Side-chain replacements in a minibinder against a DUF3168 domain

An aspartate on one of the target's helices stood out in this site, with binder arginines pairing with its charge and a leucine resting against it. Around it lay other acidic residues, a valine and a tyrosine-bearing loop. The target was a DUF3168 domain-containing protein from Coriobacteriales, possibly a single domain of it, and the 94-residue minibinder met it through helices 3 and 4. All structures and binding effects here were model predictions, and experiments might show something different.

Target sequence: MAWTTGVPDEARVVRDALRSLGYANAYDAPVAPRLCTEPIVVSMGDWERECRQDDGSERGRRALLAHVCCDDRTDARVTAREVSRGLRGIDWAHAAAPPRMRIVACDVGLPRLYGRDRSGRWVWDVGMTMTVVVQDG

Starting binder: GGKPLTEEQRKRIEEFFKKMKEAFNLMVAGETEKSLALLKEIGKEFADPMFKHSHKRMVQAVFQTGKDDVSPEEKDKRFENAVQPERRLFEARN

The predicted pose of the binder on its target:
């Protein structure tokens, strides 16, 4: 049986990692600009299964993006570079994770300029691929 | 590149972070109203454009870090970590 239980929490793991690095404006869901004008929003991408184990656990890769949003153009660029560097420096194998998840690794890419969002903010994307083992409940 | 910061600007930036730390300490101590009042006063005192974006982000850092469900030692660490990117942004602006 393919892994289908529980809410995948990889975006929350990255949000919490960002908060521990000092990025208090990190979120694992979209946030209204009125509530936070310069967030770092972590979005969940596709899951790619690598293998399934007889005990019900599944190993795979989760695509993730950290969207760094700033009003100021220089702030966005510099912040995104620092976010990428900070996330690359994390010992992901020992990072805090939900009880049914074990992080194997997280490959963190270089920031890429997305452009301006609907609110006119500068947005840079930091891509990630997190390899995890999730226990089927 | 931007211009190097003057000694006067560096002193003013240090005073800004010192006052933000005071607001953070109040928040951690549960003195939420006093912390928010101080954050407002900091915004008025440091109203010039060089502080506009950093004040906005540091206010959120004070509020969120002060309320995080972690030890006081971890809160201090997170606050000090929040300060470092802001220091670099002061140096990087054109």
């Amino acid at each position: 049986m393919a892994w289908t239980t529980g809410v995948p929490d990889e975006a929350r793991v990255v949000r919490d990692a960002l908060r521990s690095l000092g990025y208090a404006n990190a979120y694992d869901a979209p946030v209204a600009p009125r509530l936070c004008t310069e967030p770092i929003v972590v979005s969940m991408g596709d899951w790619e299964r690598e293998c399934r184990q007889d005990d019900g656990s599944e190993r795979g890769r989760r695509a993730l993006l950290a969207h760094v949003c700033c009003d100021d153009r220089t702030d966005a660029r510099v912040t995104a570079r620092e976010v990428s560097r900070g996330l690359r420096g994390i010992d992901w194998a020992h990072a805090a994770a939900p009880p049914r998840m074990r992080i194997v690794a997280c490959d963190v890419g270089l920031p890429r300029l997305y452009g301006r969002d609907r609110s006119g903010r500068w947005v840079w994307d930091v891509g990630m691929t997190m390899t995890v083992v999730v226990q089927d409940g | 590149g931007g211009k190097p910061l003057t000694e006067e600007q560096r002193k003013r930036i240090e005073e800004f972070f010192k006052k933000m730390k005071e607001a953070f300490n109040l928040m951690v101590a549960g003195e939420t109203e006093k912390s928010l009042a101080l954050l407002k006063e900091i915004g008025k005192e440091f109203a010039d454009p060089m502080f506009k974006h950093s004040h906005k982000r540091m206010v959120q850092a004070v509020f969120q870090t002060g309320k995080d469900d972690v030890s006081p030692e971890e809160k201090d660490k997170r606050f000090e970590n929040a300060v470092q990117p802001e220091r670099r942004l002061f140096e990087a602006r054109n």

Each variant was made from the current lead, initially the starting binder, and compared with it.

1. Under the R93->K variant, interaction with the target was predicted to be disfavoured. R93, on binder helix 4, had formed a salt bridge with target D75, and with lysine the complex could not be placed reliably. Lysine keeps the positive charge but is shorter and lacks arginine's broad hydrogen-bonding head, so charge alone was probably not enough. The starting binder remained the lead.

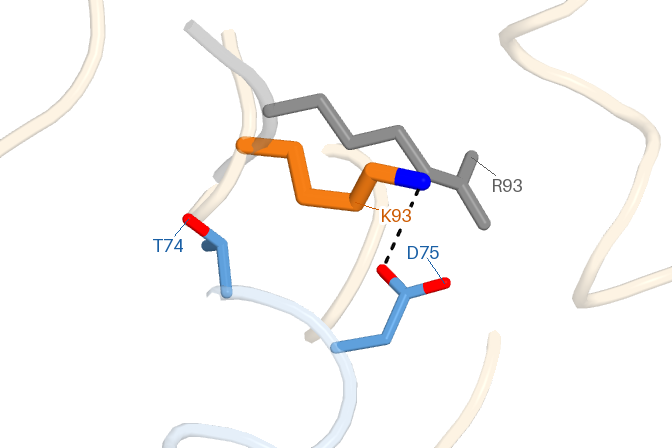
Binder R93->K is shown near target T74 and D75, with the old side chain gray, the new one orange and target residues blue, as in every close-up. Each close-up shows one of several predicted models, with close polar atoms joined by dashes; a bond that most other predictions lack is treated as absent in the text.

2. Computed against the current lead, A61->L came out about flat for binding. The alanine on binder helix 3 had only grazed target A24, and the larger leucine merely brushed G22 and A24. Nearby contacts shuffled: binder H53 gained packing on target D75, for example, while binder R57 lost its salt bridge to that residue. The extra bulk apparently found no pocket to fill, and it was not kept.

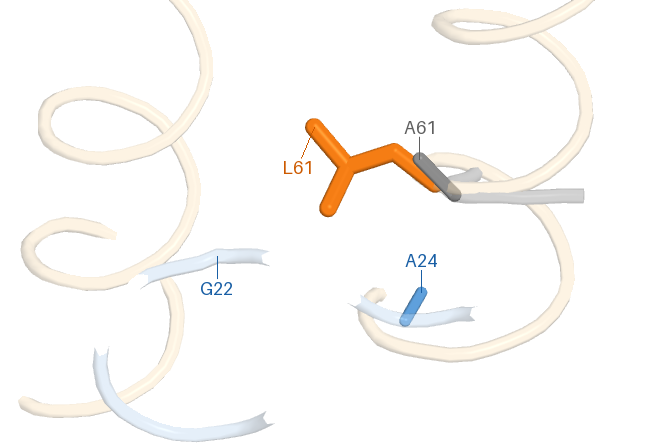
Binder A61->L is shown beside target G22 and A24.

3. When L89->V was applied to the binder, predicted binding went down sharply. L89, on helix 4, had packed against target D75 and V78, and the valine variant had no dependable bound arrangement. Valine is hydrophobic too, but one carbon shorter, which suggested that this position needed reach as well as nonpolar character. Leucine stayed.

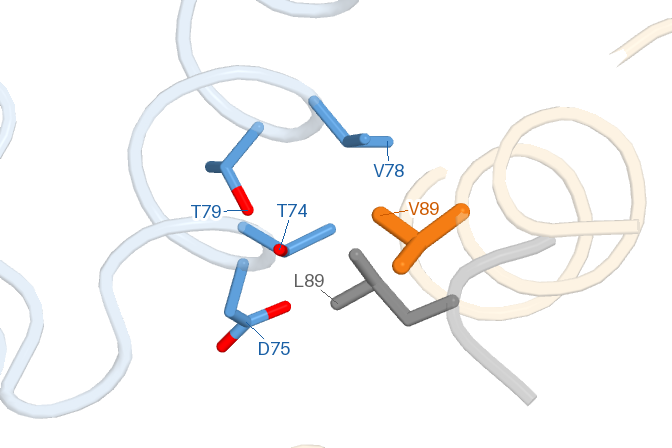
Binder L89->V is shown with target T74, D75, V78 and T79.

4. With R78->Q, the modelled interaction was strongly disfavoured. Binder R78, on helix 4, had made no consistent contact with the target in the starting design, yet the glutamine variant could not be docked with confidence. The contacts did not explain this result, and the replacement was dropped.

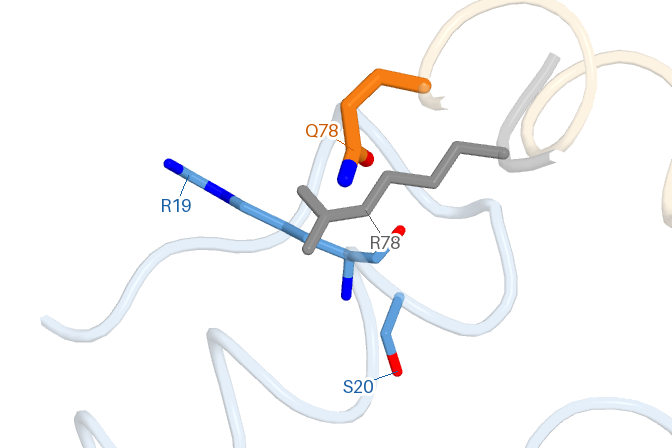
Binder R78->Q is shown near target R19 and S20.

5. The combination of R57->Y, N81->I and L89->V was computed to be strongly negative for binding. Binder R57, on helix 3, had formed salt bridges with target E38 and D75, and binder N81, on helix 4, had hydrogen-bonded to the backbone of target S20. Tyrosine lacks the charge and isoleucine the polar group for those roles, and no reliable complex emerged. Since L89->V had been very damaging alone, the cost of the other two could not be judged. None was kept.

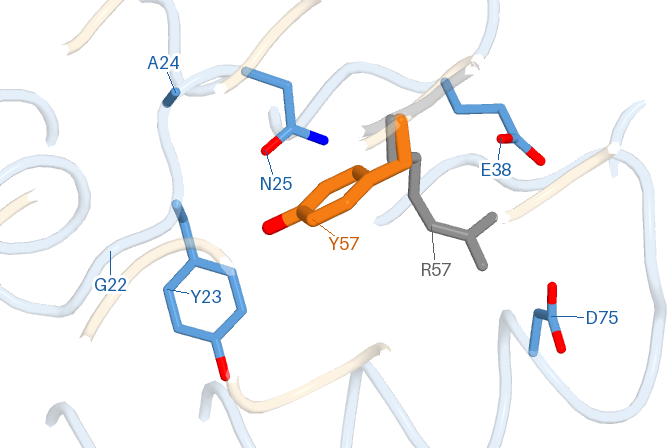
Binder R57->Y is shown with target G22, Y23, A24, N25, E38 and D75, the variant being laid onto the earlier design's pose.

6. Once Q60->H was applied, predicted binding went up. The glutamine on binder helix 3 had hydrogen-bonded to target Y27 and packed on C36. Histidine kept both interactions, added a hydrogen bond to the backbone of target A24, and packed against A24 and N25. Its flat ring carries polar nitrogens, and so probably suited a loop surface offering both packing and hydrogen-bond partners. This variant became the current lead.

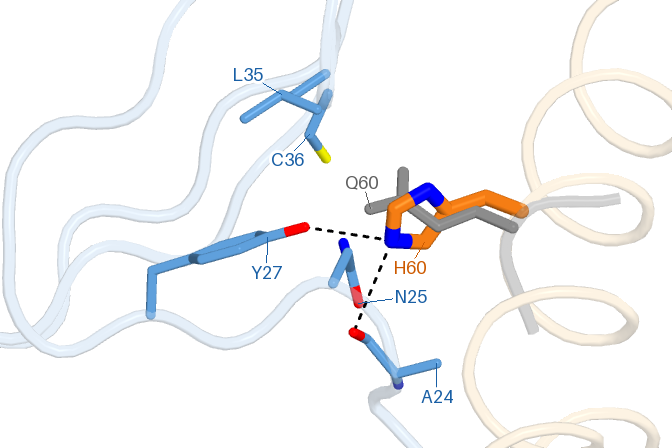
Binder Q60->H is shown among target A24, N25, Y27, L35 and C36.

7. Under the paired replacements R78->L and P85->I, the predicted interaction was strongly favoured. Both lay on binder helix 4. In the current lead, binder R78 had settled against target R19 and S20, and leucine retained only the S20 contact. Binder P85 had scarcely reached target Y23 and E82, whereas isoleucine packed on G22 and Y23. Binder A92 also gained packing on target V78, while binder A82 lost it on target G22. Isoleucine may have covered the loop better and steadied the helix by restoring the backbone NH that proline lacks, but this variant could not apportion the credit. Both replacements were carried forward.

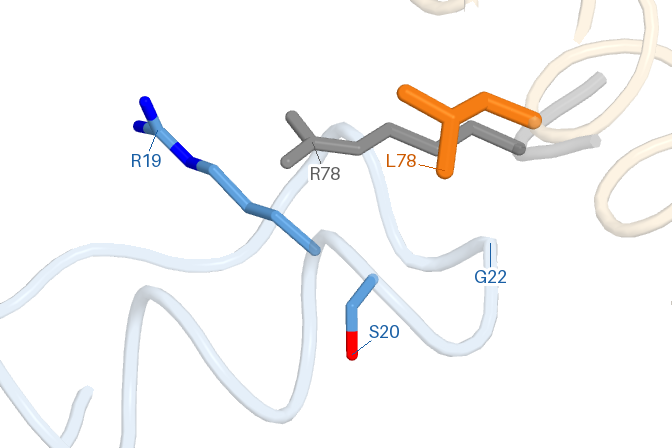
Binder R78->L is shown with target R19, S20 and G22.

8. For A29->K, the computed outcome was essentially flat for binding. This position on binder helix 1 had no lasting target contact as either alanine or lysine, so the new charge had no evident partner across the interface. Binder H60 picked up a hydrogen bond to the backbone of target L35 without any clear benefit. The lead was unchanged.

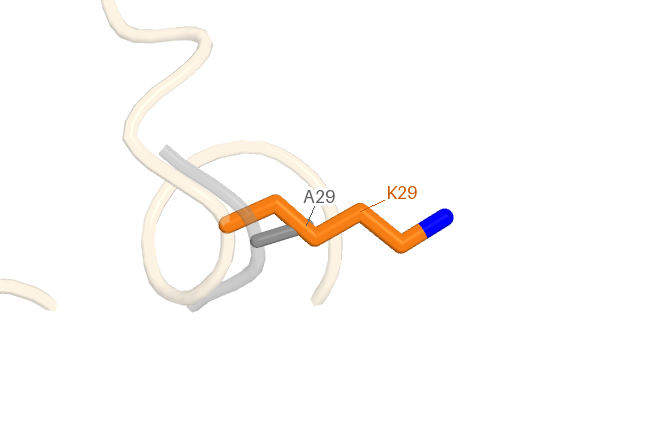
Binder A29->K is shown with no target residue close enough to be drawn.

9. When H60->M and R93->Q were applied together, predicted binding fell steeply. Methionine still packed on target C36 but lost the histidine's hydrogen bonds to A24 and Y27 and its packing on A24 and N25. Glutamine hydrogen-bonded to target D75, where arginine had formed a salt bridge and packed on T74 and D75. Binder Q64 gained a hydrogen bond to target Y27, but binder L89 slipped off target D75. Either replacement, or both, could have caused the drop, and neither was kept.

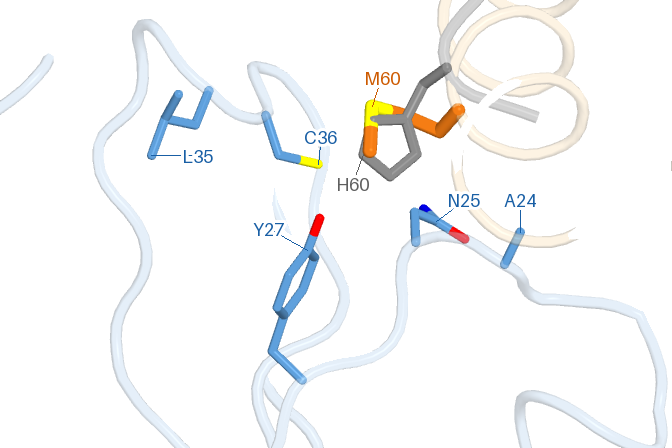
Binder H60->M is shown among target A24, N25, Y27, L35 and C36.

10. Under I85->V with L89->V, interaction with the target was predicted to be heavily disfavoured. Binder V85 still packed on target G22 and Y23, but V89 only skimmed target D75, V78, T79 and E82. Binder L78, N81 and A92 also lost packing, while binder H53 gained contacts with target E38 and C70, as though the binder had tilted. Given its earlier effect alone, L89->V was the likelier cause. The current lead stood.

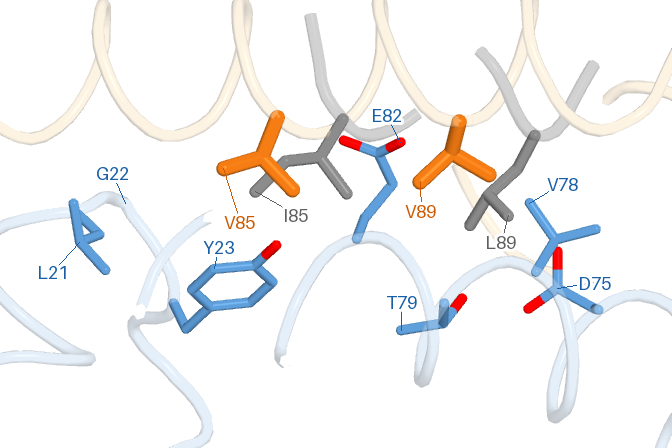
Binder I85->V and L89->V are shown with target L21, G22, Y23, D75, V78, T79 and E82.

11. Compared with the current lead, K56->H, I85->F and R93->Q together were computed to be strongly negative for binding. Binder K56, on helix 3, had formed salt bridges with target E38 and D71, binder I85 had rested on target G22 and Y23, and binder R93 had paired with target D75. The variant gave no trustworthy complex. Removing positive charges opposite an acidic surface was a plausible cause, as was crowding by phenylalanine, but these could not be separated. All three were discarded.

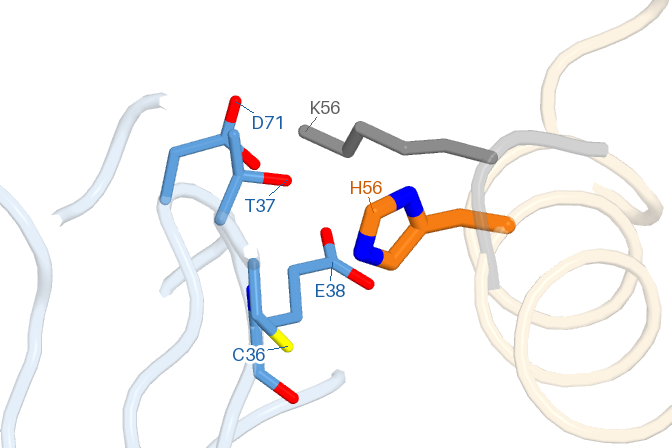
Binder K56->H is shown near target C36, T37, E38 and D71.

12. With V28->L, H55->Y and L78->R applied, predicted binding rose. Binder positions 28, on helix 1, and 55, on helix 3, had no regular target contact before or after, so any effect of theirs was presumably indirect. The restored binder R78 packed on target R19 as well as S20, and D68, in a binder loop, gained a salt bridge with target R19. Binder K56 lost its contacts with target E38, and binder R93 its packing on target T74. No single replacement could be credited, though the result hinted that isoleucine 85 had mattered more than leucine 78 in variant 7. All three entered the new lead.

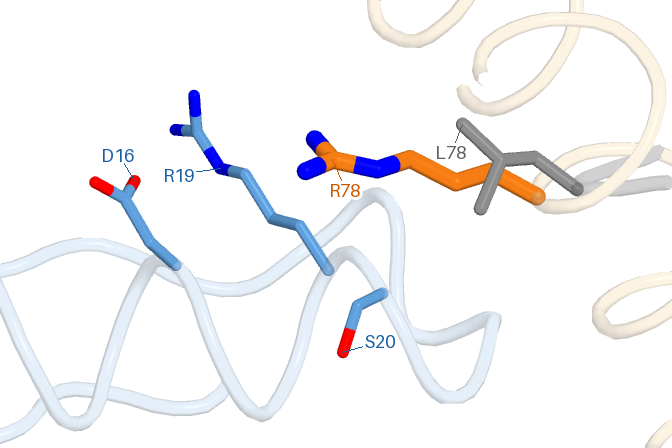
Binder L78->R is shown with target D16, R19 and S20.

13. Under I85->V alone, the predicted interaction was largely unaffected. The smaller side chain kept its packing on target Y23 and gave up G22, which binder A82 then covered. Binder H60 also hydrogen-bonded to the backbone of target A24 again. This tolerance supported the view that L89->V had driven the loss in variant 10. With no clear gain, isoleucine stayed.

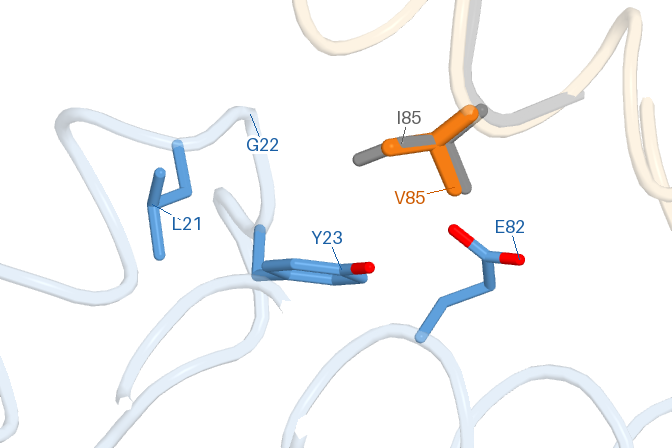
Binder I85->V is shown with target L21, G22, Y23 and E82.

14. The computed outcome of P4->K with L89->Q was negative for binding. Position 4, in a loop near the binder's N-terminus, stayed out of steady contact with the target. Q89 hydrogen-bonded to target T79 but gave up leucine's packing on D75 and V78, and binder R88 and A92 lost their packing on target E82 and V78, respectively. A polar amide was probably a poor substitute for hydrophobic cover, although P4->K was not tested separately. Neither was retained.

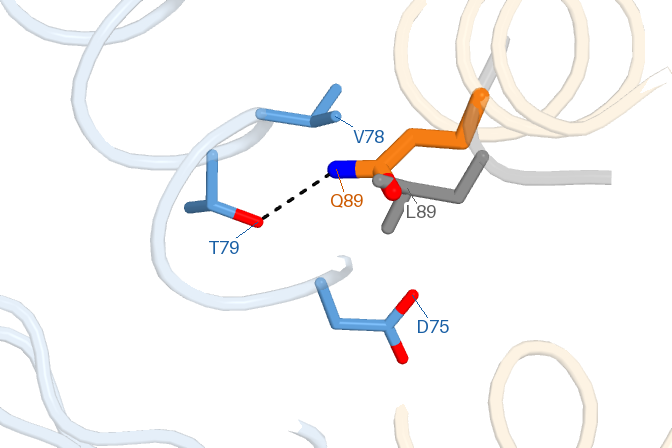
Binder L89->Q is shown with target D75, V78 and T79.

15. When R88->L and L89->I were applied, predicted binding stayed about level. Binder R88, on helix 4, had formed a salt bridge with target E82 but also lay near the like charge of target R85. Leucine kept the packing on E82 and shed both the attraction and the repulsion, which may have cancelled. Binder I89 packed on target D75 and V78 just as leucine had, suggesting that valine's problem had been size rather than branching. The lead did not change.

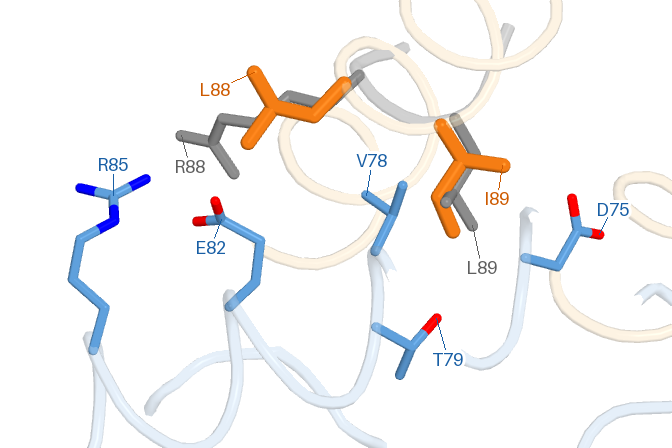
Binder R88->L and L89->I are shown with target D75, V78, T79, E82 and R85.

16. Under H53->K with H60->M, the modelled interaction was disfavoured. Binder H53, on helix 3, had packed on target D72, whereas lysine only brushed target E38, D71 and D75 and formed no salt bridge. Methionine packed on target A24, N25 and C36 but lost both the packing and the hydrogen bond with Y27. Binder K56 also lost its salt bridge to target D71. Both methionine variants thus lacked the histidine's bond to Y27, a plausible shared cause, though each carried a second replacement. The pair was dropped.

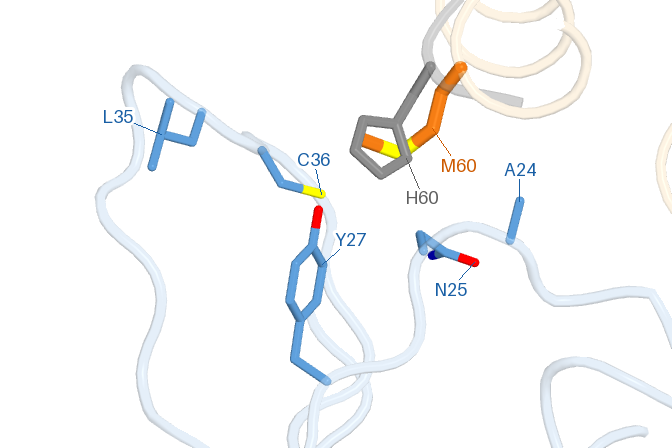
Binder H60->M is shown with target A24, N25, Y27, L35 and C36.

17. Computed against the current lead, E74->R with N81->Y was roughly flat for binding. Binder E74, on helix 4, had just grazed target S20, and arginine found no stable partner. Binder Y81 kept the asparagine's packing on target L21 but lost its hydrogen bond to the S20 backbone. The salt bridge from binder D68 to target R19 also disappeared, while binder H60 regained its bond to the target A24 backbone and binder R93 its packing on target T74. These shifts may have balanced, and neither replacement was kept.

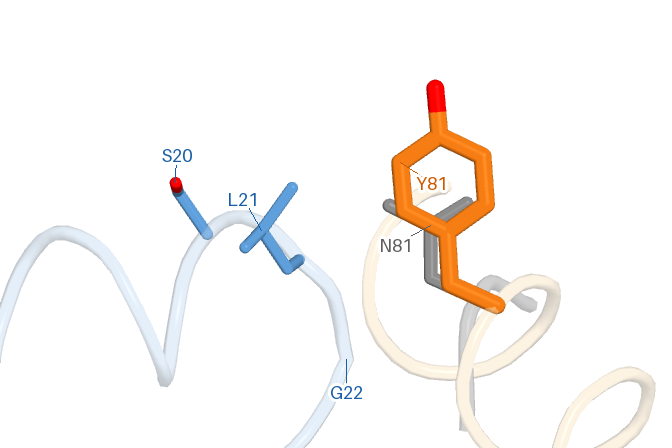
Binder N81->Y is shown beside target S20, L21 and G22.

The best design overall was variant 12, which differed from the start by V28->L, H55->Y, Q60->H and P85->I, position 78 having returned to arginine. It was predicted to bind far better than the starting binder, with a confidently modelled interface.

Final binder: GGKPLTEEQRKRIEEFFKKMKEAFNLMLAGETEKSLALLKEIGKEFADPMFKHSYKRMVHAVFQTGKDDVSPEEKDKRFENAVQIERRLFEARN

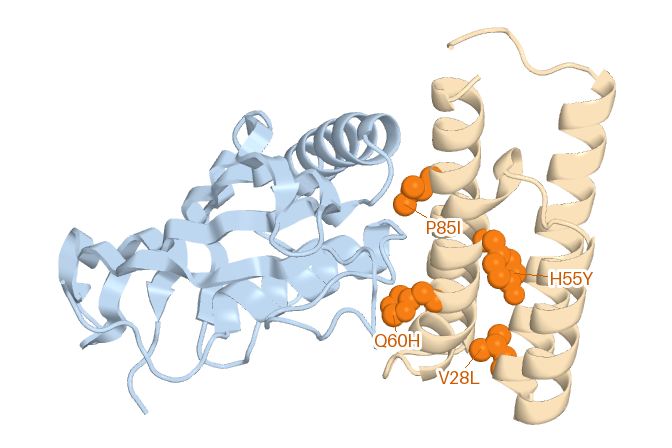
The whole final complex is shown with the target pale blue, the binder pale orange and the side chains that differ from the start as orange spheres.

For this target, the predictions favoured a binder that paired charges with the acidic patch and covered the neighbouring surfaces closely. Binder position 89 needed a hydrophobic side chain of leucine's size over target D75 and V78, with isoleucine apparently acceptable. Position 60 did best with histidine, packing along the target loop and hydrogen-bonding to Y27. Position 85 suited isoleucine or valine against target Y23. Arginine was preferred at 93 opposite target D75, and binder K56 and R57 supplied further salt bridges to target D71, E38 and D75, although neither was tested alone. Binder R78 lay against target R19 and S20, while positions 81 and 88 seemed more forgiving.

The predictions argued most directly against valine at binder position 89, glutamine at 78 and lysine at 93. Methionine at 60 and glutamine at 89 or 93 appeared only in combinations, but those all fared worse. Extra bulk at 61 and a new charge at 29 brought no predicted gain.